# Antibody replacements at the surface of a ParE-like toxin

The target is a bacterial ParE-like toxin domain-containing protein.

Target sequence (residues written without a prefix): MKHFTSPEFWKLYRTLPHSVKDLADKNFSLLKNNPRHPSLHMKKAGRYWSVRVGLHYRAVAVEVLSGLLWFWIGSHEDYNKLMG

Starting antibody Fv (heavy chain H: and light chain L:, each numbered sequentially): VH: QVQLLESGGKLVKPGGSLRLSCAASGFNINKFAMIWIRQAPGKGLEWISYIGILPSTKIYADSLMGRFTISRDNAKNSLYLQMNSLRTEDTAVYYCARLIVYLLDSSSDEDNEQHWGQGTLVTVSS VL: DIVMTQSPLSLPVTPGEPASISCRSSQSLLAGDDDTFLEWYLQKPGQSPQLLIYLASNRASGVPDRFSGSGSGTDFTLKISRVEAEDAGVYYCMQNYDFPYTFGGGTKVEIK

This is the structural model for those sequences.
């Protein structure tokens, strides 16, 4: 399974606190090496996949032909509005 | 094989309306951000519109002054550009494109594909 | 809006010789992680544009290694180490750092 990112993902990433950026980087390393790692809390909701980025943040992807395309990252509160 | 094909470009009088279509094959159009770009005859490239993976995310160049609307139809796997109140300066070849994505693991030869259609000519003239 | 300025406007080149194209942005395209959101495109005569370079320095799939991109922040360069006949066309830089996405004015490479 391959992982892709969109330009929109990186625009959102740039707005994150530095500590959250570090956690996101760690979680993308885990996605490459062990996508079932418990700390990811990877789950599917409708046509979207999500992972946790620390306690208060989420990243979201869609399935594409060869893997997952990560297009969104933000706070848990904003995630709930996105998915609500 | 990813392909994009624009259609609907034609001669239209100023003040008229026209809808452009972009048919996608080889991928699901609702899984990628899509853009429209135009090129006036003998001129450079101008980005004009964006639609995100979230369909509520629609962004337009200010130069359009609210006259154009981007949309897509997932059942037909097609992108649209509704153009209203057309002006002579809207004369251009219009391209649709799938926005680039970045592979996180660059150890493979996987394509970081960005695909453009072949364009459709819109001429706005009396 | 981020203004992209290209030079030169026209570049006649003899086959086998190097070519260099400059692009400057009105503000930094650097995202703090050394990612620089700049792309290079080639539009061959009668064709739609095709991607050559993304993130300032990465070659797109299928692009020959004679093409290289460099630069960070605001100043960017596309180099062709040995120009070939099929390299003729108009080269554009583009930023996808922020909306609106903007292109440079283009550089026409002509093979002599």
């Amino acid at each position: 399974m391959k992982h892709f990112t969109s330009p929109e993902f990186w625009k959102l990433y740039r707005t994150l606190p530095h500590s959250v950026k570090d956690l996101a980087d760690k979680n993308f390393s885990l996605l490459k090496n062990n996508p079932r790692h418990p700390s990811l809390h990877m789950k599917k909701a409708g046509r979207y996949w999500s992972v946790r980025v620390g306690l208060h943040y989420r990243a979201v992807a869609v399935e594409v032909l060869s893997g997952l395309l990560w297009f969104w990252i933000g706070s848990h509160e904003d995630y709930n509005k996105l998915m609500g | 094989q990813v392909q994009l094909l624009e259609s609907g470009g034609k001669l239209v009088k100023p003040g008229g309306s026209l809808r452009l279509s972009c048919a996608a094959s080889g991928f699901n159009i609702n899984k990628f951000a899509m853009i429209w770009i135009r090129q006036a005859p003998g001129k450079g490239l101008e980005w004009i519109s964006y639609i995100g993976i979230l369909p509520s995310t629609k962004i337009y160049a200010d130069s359009l002054m609210g006259r154009f609307t981007i949309s897509r139809d997932n059942a037909k796997n097609s992108l649209y550009l509704q153009m209203n109140s057309l002006r002579t300066e809207d004369t251009a070849v219009y391209y649709c494109a799938r926005l680039i994505v970045y592979l996180l693991d660059s150890s493979s030869d996987e394509d970081n594909e960005q695909h453009w259609g072949q364009g459709t000519l819109v001429t706005v003239s009396s | 809006d981020i203004v992209m300025t290209q030079s030169p406007l026209s570049l006649p080149v003899t086959p086998g010789e190097p070519a260099s194209i400059s692009c400057r942005s009105s503000q930094s395209l650097l995202a703090g992680d050394d990612d620089t959101f700049l792309e290079w495109y080639l539009q061959k005569p009668g064709q739609s544009p095709q991607l050559l370079i993304y993130l300032a320095s990465n070659r797109a799939s299928g692009v020959p290694d004679r093409f290289s991109g460099s630069g960070s922040g605001t100043d960017f360069t596309l180099k062709i180490s040995r120009v070939e006949a099929e390299d003729a066309g108009v080269y554009y830089c583009m930023q996808n750092y922020d909306f609106p996405y903007t292109f440079g004015g283009g550089t026409k490479v002509e093979i002599k």

The structures and binding effects described here, however reasonable they look, are computed rather than measured.

## CDR-H3 and the light-chain loops

H:p.Ile100Pro/L:p.Asp33Pro scores below the starting design, which remains the parent sequence. In CDR-H3, H:Pro100 only grazes Pro7, as the isoleucine does, while L:Pro33 gives CDR-L1 a new contact with Trp10. Elsewhere, L:Phe99 reaches Lys11, but H:Phe32 leaves Val64 and Leu69, a hydrophobic loss that may outweigh the gains.

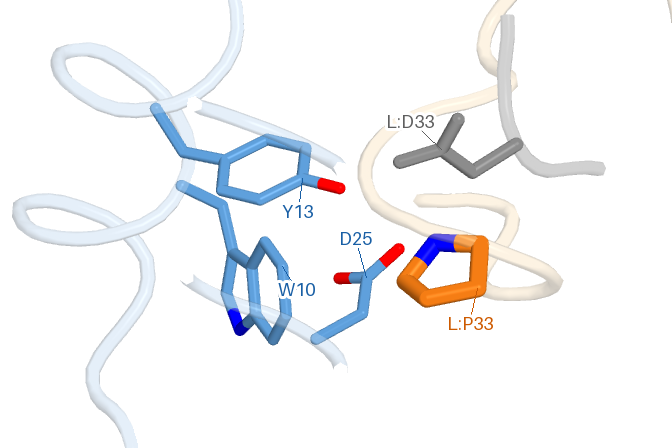
L:p.Asp33Pro near Trp10, Tyr13 and Asp25, with the old side chain gray, the new one orange and target residues blue. Dashes in these pictures mark polar contacts in a single prediction; the text goes by what most predictions agree on, which may be fewer bonds.

H:p.Leu104Met/L:p.Asp98Phe is predicted to destabilize the complex severely. In the parent sequence, H:Leu104 makes a main-chain hydrogen bond with His3 and lies against Thr5 and Phe28, while L:Asp98 in CDR-L3 forms a salt bridge with Lys11. The variant cannot be placed reliably, so blaming the lost charge or the more flexible methionine is conjecture.

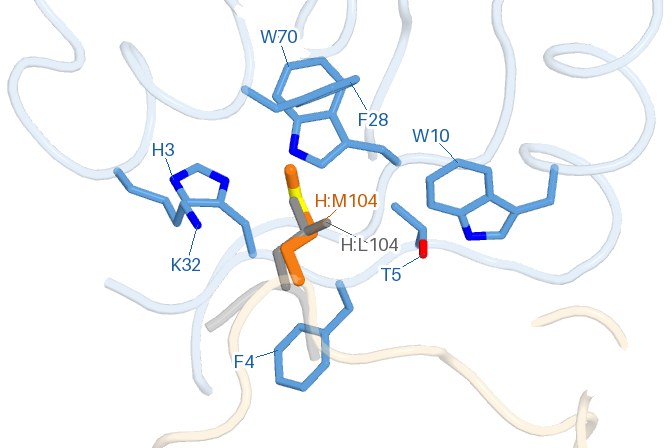
H:p.Leu104Met among target residues including His3, Thr5 and Phe28.

H:p.Tyr102Phe/H:p.Glu110Phe scores far below the parent sequence. H:Phe102 keeps the backbone bond to Thr5 and the packing against Pro7 and Trp10, but loses Ser6. H:Phe110 merely brushes Phe4, replacing a glutamate with no stable partner. The backbone bonds from H:Asn30 and H:Ile53 to Arg47 also disappear, suggesting a disturbance beyond CDR-H3.

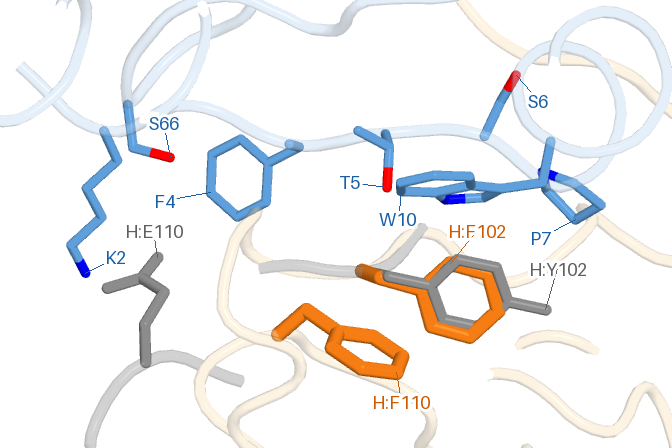
H:p.Tyr102Phe/H:p.Glu110Phe with Phe4, Thr5, Ser6, Pro7 and Trp10.

H:p.Asn30Asp/H:p.Leu104Asp is expected to reduce affinity sharply. No dependable structure shows whether H:Asp30 keeps the backbone bond to Arg47. A plausible cost lies at H:104, where a carboxylate would have to shed water to take leucine's place against Phe28.

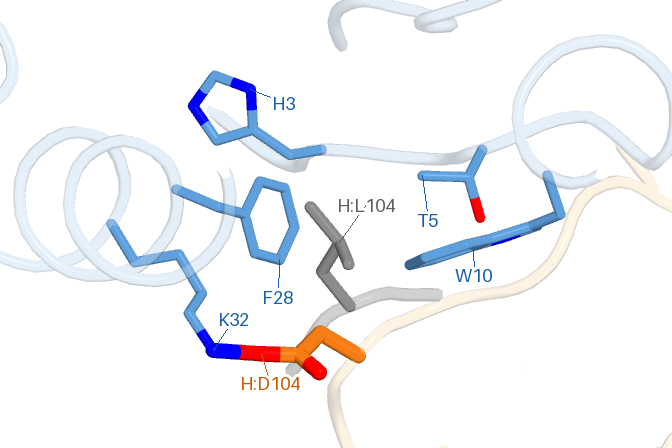
H:p.Leu104Asp beside His3, Thr5 and Phe28.

H:p.Asp105Glu/L:p.Phe37Trp scores below the parent sequence. The longer H:Glu105 rests against Lys32, which the aspartate hardly reaches, and L:Trp37 adds Pro7 to the phenylalanine's contact with Trp10. These added contacts do not explain the decline.

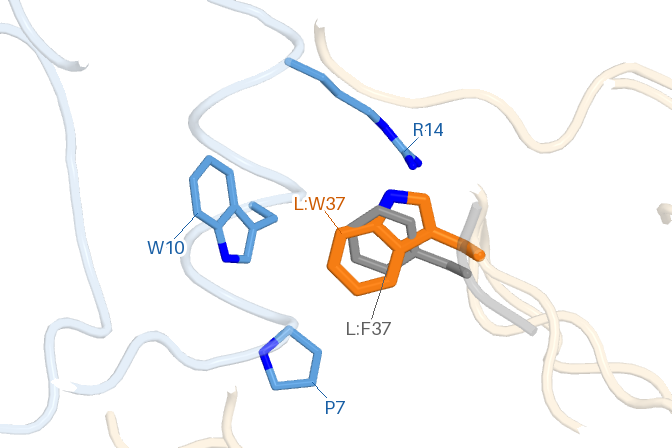
L:p.Phe37Trp with Pro7, Trp10 and Arg14.

H:p.Tyr102Arg/H:p.Asp111Arg is predicted to destabilize the complex greatly, and yields no trustworthy arrangement. The original H:Asp111 only skims Phe4, whereas H:Tyr102 covers Ser6, Pro7 and Trp10. Losing that ring seems the likelier cause, although the added positive charge may contribute.

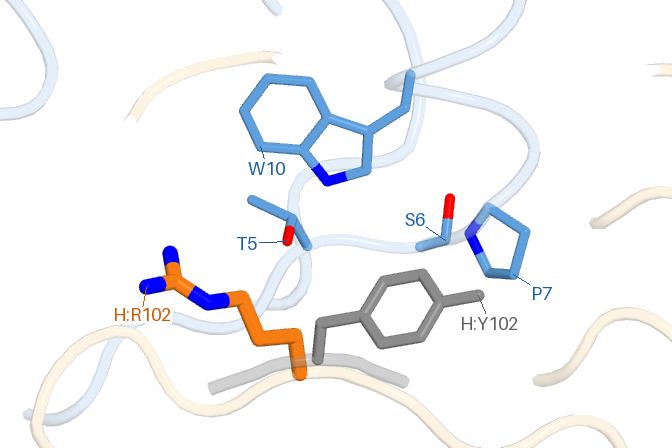
H:p.Tyr102Arg near Thr5, Ser6, Pro7 and Trp10.

## CDR-H1, CDR-H2 and the length of CDR-H3

H:p.Asn30Ser/H:p.Asp109Asn is expected to enhance affinity and becomes the parent sequence. In CDR-H1, H:Ser30 preserves the backbone bond to Arg47, while neither residue at H:109 has a lasting target contact. H:Ile53 loses its own bond to Arg47, but framework H:Arg72 is no longer close to that positive charge. Reduced repulsion could account for the gain, though the same separation fails to rescue the variant carrying L:Trp37.

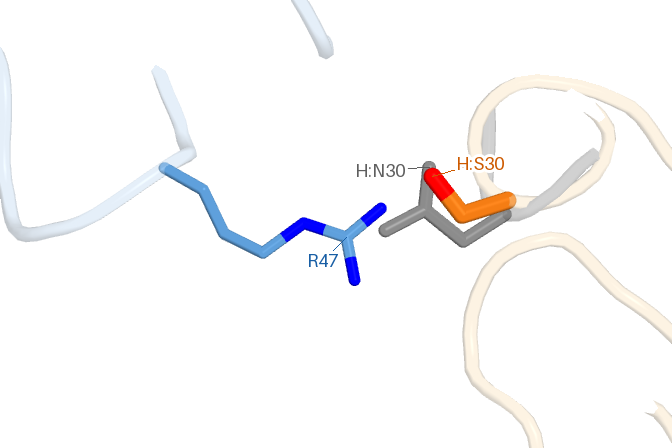
H:p.Asn30Ser beside Arg47.

H:p.Tyr102Glu/L:p.Asp98Val scores far below the new parent sequence. Its binding geometry is unresolved, but the replacements remove both the ring against Pro7 and Trp10 and the charge that pairs with Lys11. Either loss could be responsible.

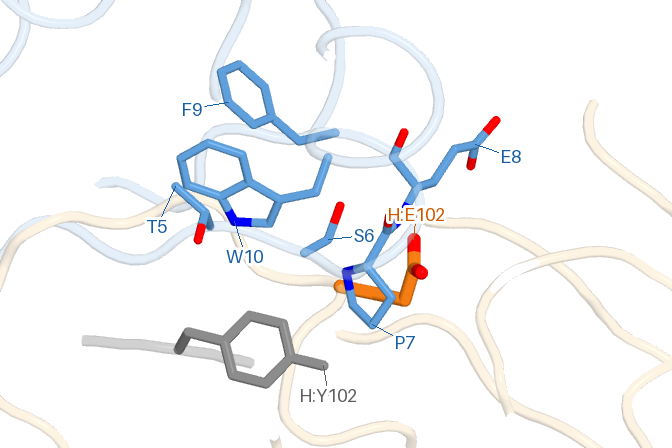
H:p.Tyr102Glu, laid onto the parent sequence's pose, with target residues Thr5 through Trp10.

With H:p.Tyr102Val/H:p.Leu103Trp, predicted affinity falls steeply, and no convincing complex emerges. Valine is hydrophobic but probably too short to cover the tyrosine's surface. Tryptophan, meanwhile, may crowd the place where H:Leu103 lies along Lys2 and Phe4.

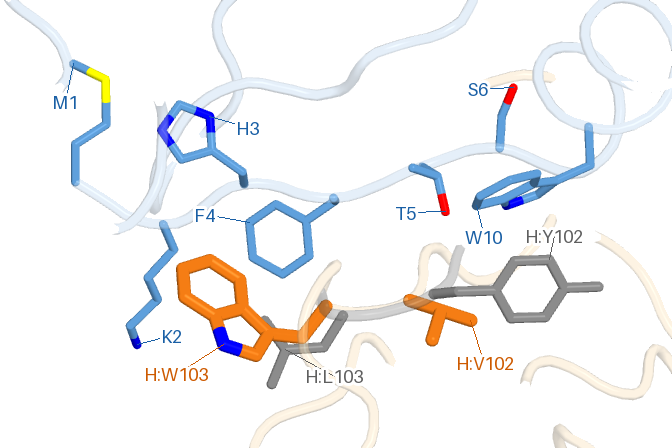
H:p.Tyr102Val/H:p.Leu103Trp with Met1 through Ser6 and Trp10.

H:p.Lys31Ile/H:p.Ile100Pro is predicted to destabilize the complex strongly. H:Ile31 touches Val62 and Val64 but cannot supply the lysine's hydrogen bond to the Glu63 backbone. H:Pro100 settles against Pro7 and L:Asp98 gains a salt bridge with Arg14, yet H:Ile53 loses Val62, and H:Phe32 loses Val64 and Leu69. Both variants containing H:Pro100 show that last change, hinting that the proline disturbs CDR-H1.

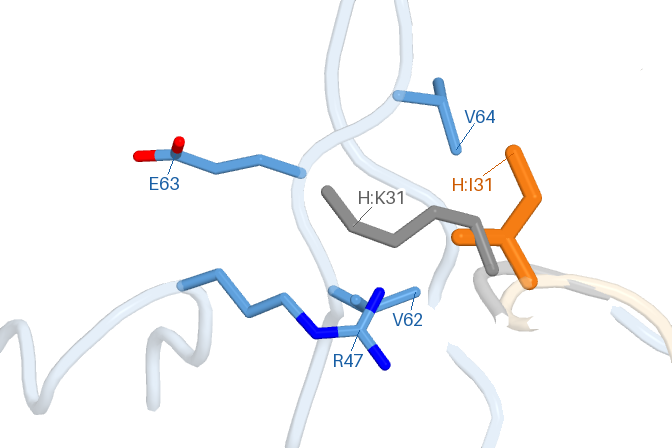
H:p.Lys31Ile near Arg47, Val62, Glu63 and Val64.

H:p.Thr57Ser/H:p.Ser107Pro scores about level with the parent sequence and is not kept. In CDR-H2, serine gives up the threonine's glancing contact with Glu8, and H:107 has no regular partner before or after. H:Leu99 also comes away from Pro7, apparently at little cost.

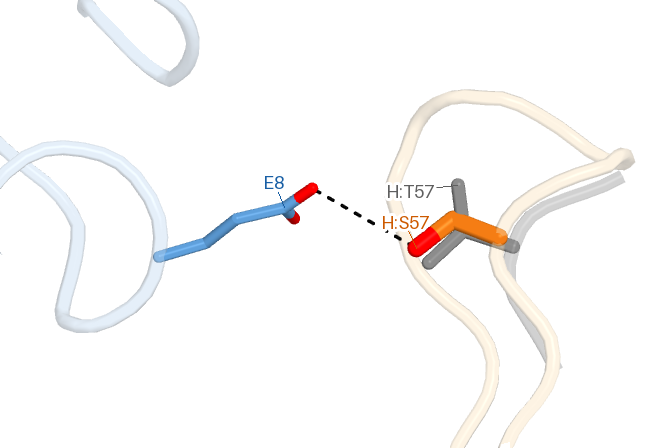
H:p.Thr57Ser and Glu8.

H:p.Ser30Trp/H:p.Thr57Lys is predicted to stabilize the complex, and both replacements are carried forward. H:Trp30 trades the backbone bond to Arg47 for packing against Arg47 and Val62, a suitable setting for a broad indole ring. H:Lys57 has the length and charge to form a salt bridge with Glu8. Either or both may provide the benefit.

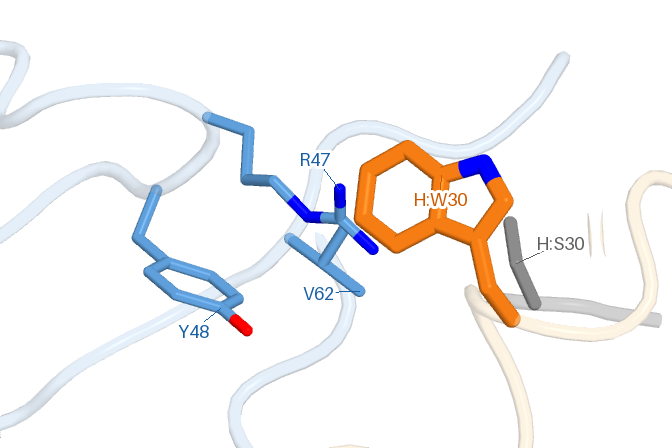
H:p.Ser30Trp with Arg47, Tyr48 and Val62.

## The Trp10 helix and the Val62–Leu69 patch

H:p.Phe32Leu/L:p.Phe37Leu is expected to reduce affinity greatly. H:Leu32 loses Val64 and scarcely reaches Leu69, while L:Leu37 retains only a trace of the Trp10 contact. New light-chain interactions with Pro7 and Arg14 come alongside lost packing at H:Lys31 and L:Ala31. The leucines appear too small to fill the space the rings leave.

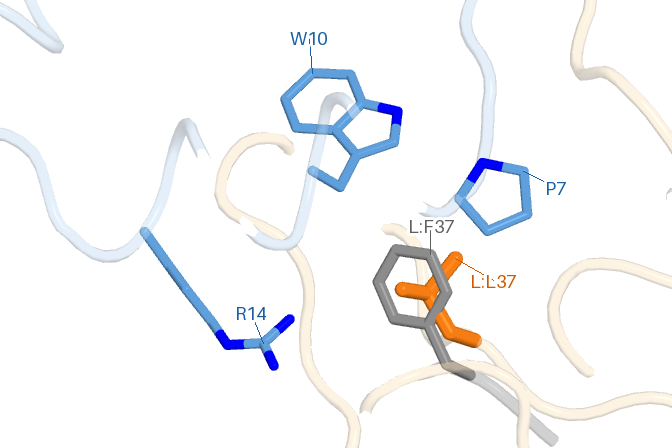
L:p.Phe37Leu near Pro7, Trp10 and Arg14.

H:p.Lys31Ile/H:p.Tyr102Thr scores far below the parent sequence. Its position on the target is too uncertain for contacts to be read. Isoleucine lacks the amine to bond with Glu63, and threonine offers a hydroxyl without the ring that Pro7 and Trp10 seem to favor.

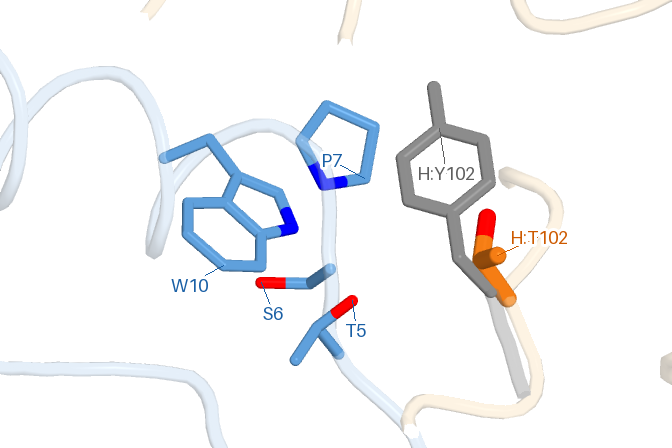
H:p.Tyr102Thr beside Thr5, Ser6, Pro7 and Trp10.

H:p.Leu99Asp/L:p.Ala31Gln scores above the parent sequence and takes its place. Where L:Ala31 touches only Arg14, glutamine extends along Trp10, Tyr13 and Arg14 and hydrogen-bonds to the arginine. H:Asp99 keeps the leucine's contact with Pro7, while H:Lys57 loses its salt bridge with Glu8. The glutamine is the more evident source of the gain, though it is not tested alone.

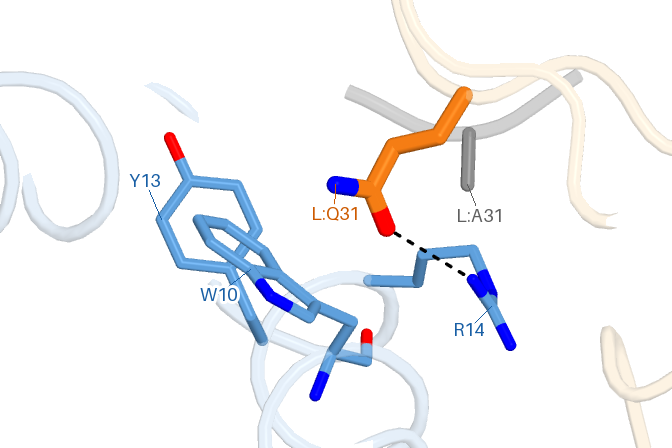
L:p.Ala31Gln with Trp10, Tyr13 and Arg14.

H:p.Phe32Ile/L:p.Tyr97Phe leaves predicted affinity essentially unchanged, and the parent sequence stands. L:Phe97 preserves both the backbone bond and the packing with Arg14, so the hydroxyl looks dispensable. H:Ile32 loses Val64 and Leu69 with no evident penalty. This weakens the earlier explanations based on H:Phe32 and points toward L:Phe37 as the costlier loss in the double-leucine variant.

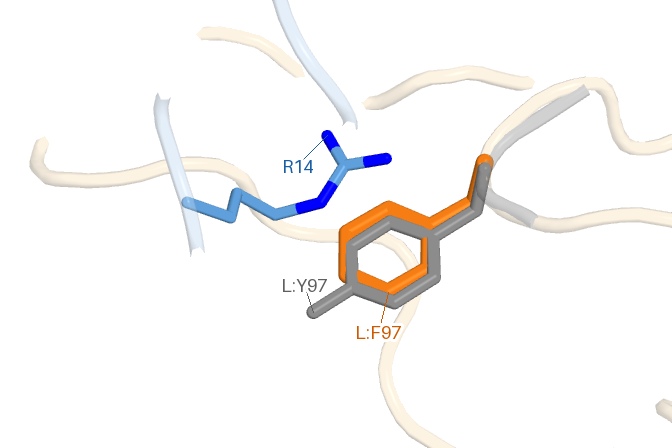
L:p.Tyr97Phe beside Arg14.

## The whole interface

The best design carries H:p.Asn30Trp/H:p.Thr57Lys/H:p.Leu99Asp/H:p.Asp109Asn/L:p.Ala31Gln. It scores far above the start, and its interface is modelled with confidence.

Final sequence: VH: QVQLLESGGKLVKPGGSLRLSCAASGFNIWKFAMIWIRQAPGKGLEWISYIGILPSKKIYADSLMGRFTISRDNAKNSLYLQMNSLRTEDTAVYYCARDIVYLLDSSSNEDNEQHWGQGTLVTVSS VL: DIVMTQSPLSLPVTPGEPASISCRSSQSLLQGDDDTFLEWYLQKPGQSPQLLIYLASNRASGVPDRFSGSGSGTDFTLKISRVEAEDAGVYYCMQNYDFPYTFGGGTKVEIK

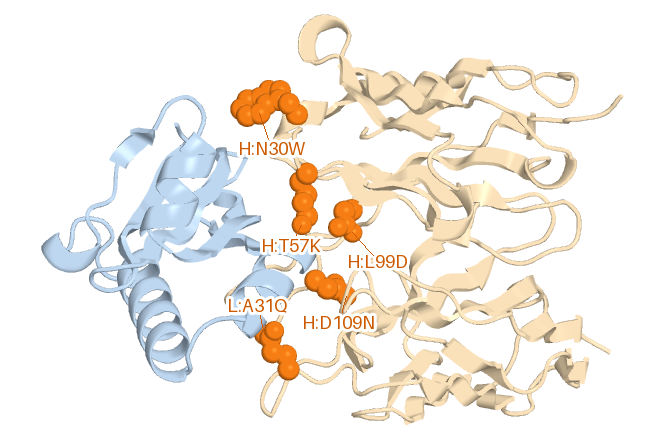
The final complex, with the target pale blue, the antibody pale orange and side chains that differ from the start as orange spheres.

The predictions favor a CDR-H3 that pairs its backbone with the target strand at His3 and Thr5, with tyrosine at H:102 against Pro7 and Trp10 and leucine at H:104 against Phe28. Hydrophobic H:Val101 and H:Leu103 cover Phe4. H:Ile53 and H:Leu54, never varied here, cover the surface around Phe71.

Around this core, they favor a large aromatic at H:30 against Arg47 and Val62, and lysines at H:31 for the Glu63 backbone and H:57 near Glu8. Along the helix, the preferred residues are glutamine at L:31, phenylalanine at L:37, either tyrosine or phenylalanine at L:97, and aspartate at L:98 opposite Lys11.

They argue against replacing H:Tyr102 or H:Leu104 even conservatively, putting proline at H:100, resizing L:Phe37, or making H:Lys31 or L:Asp98 hydrophobic. Because every variant pairs two replacements, each preference at a single position remains an inference.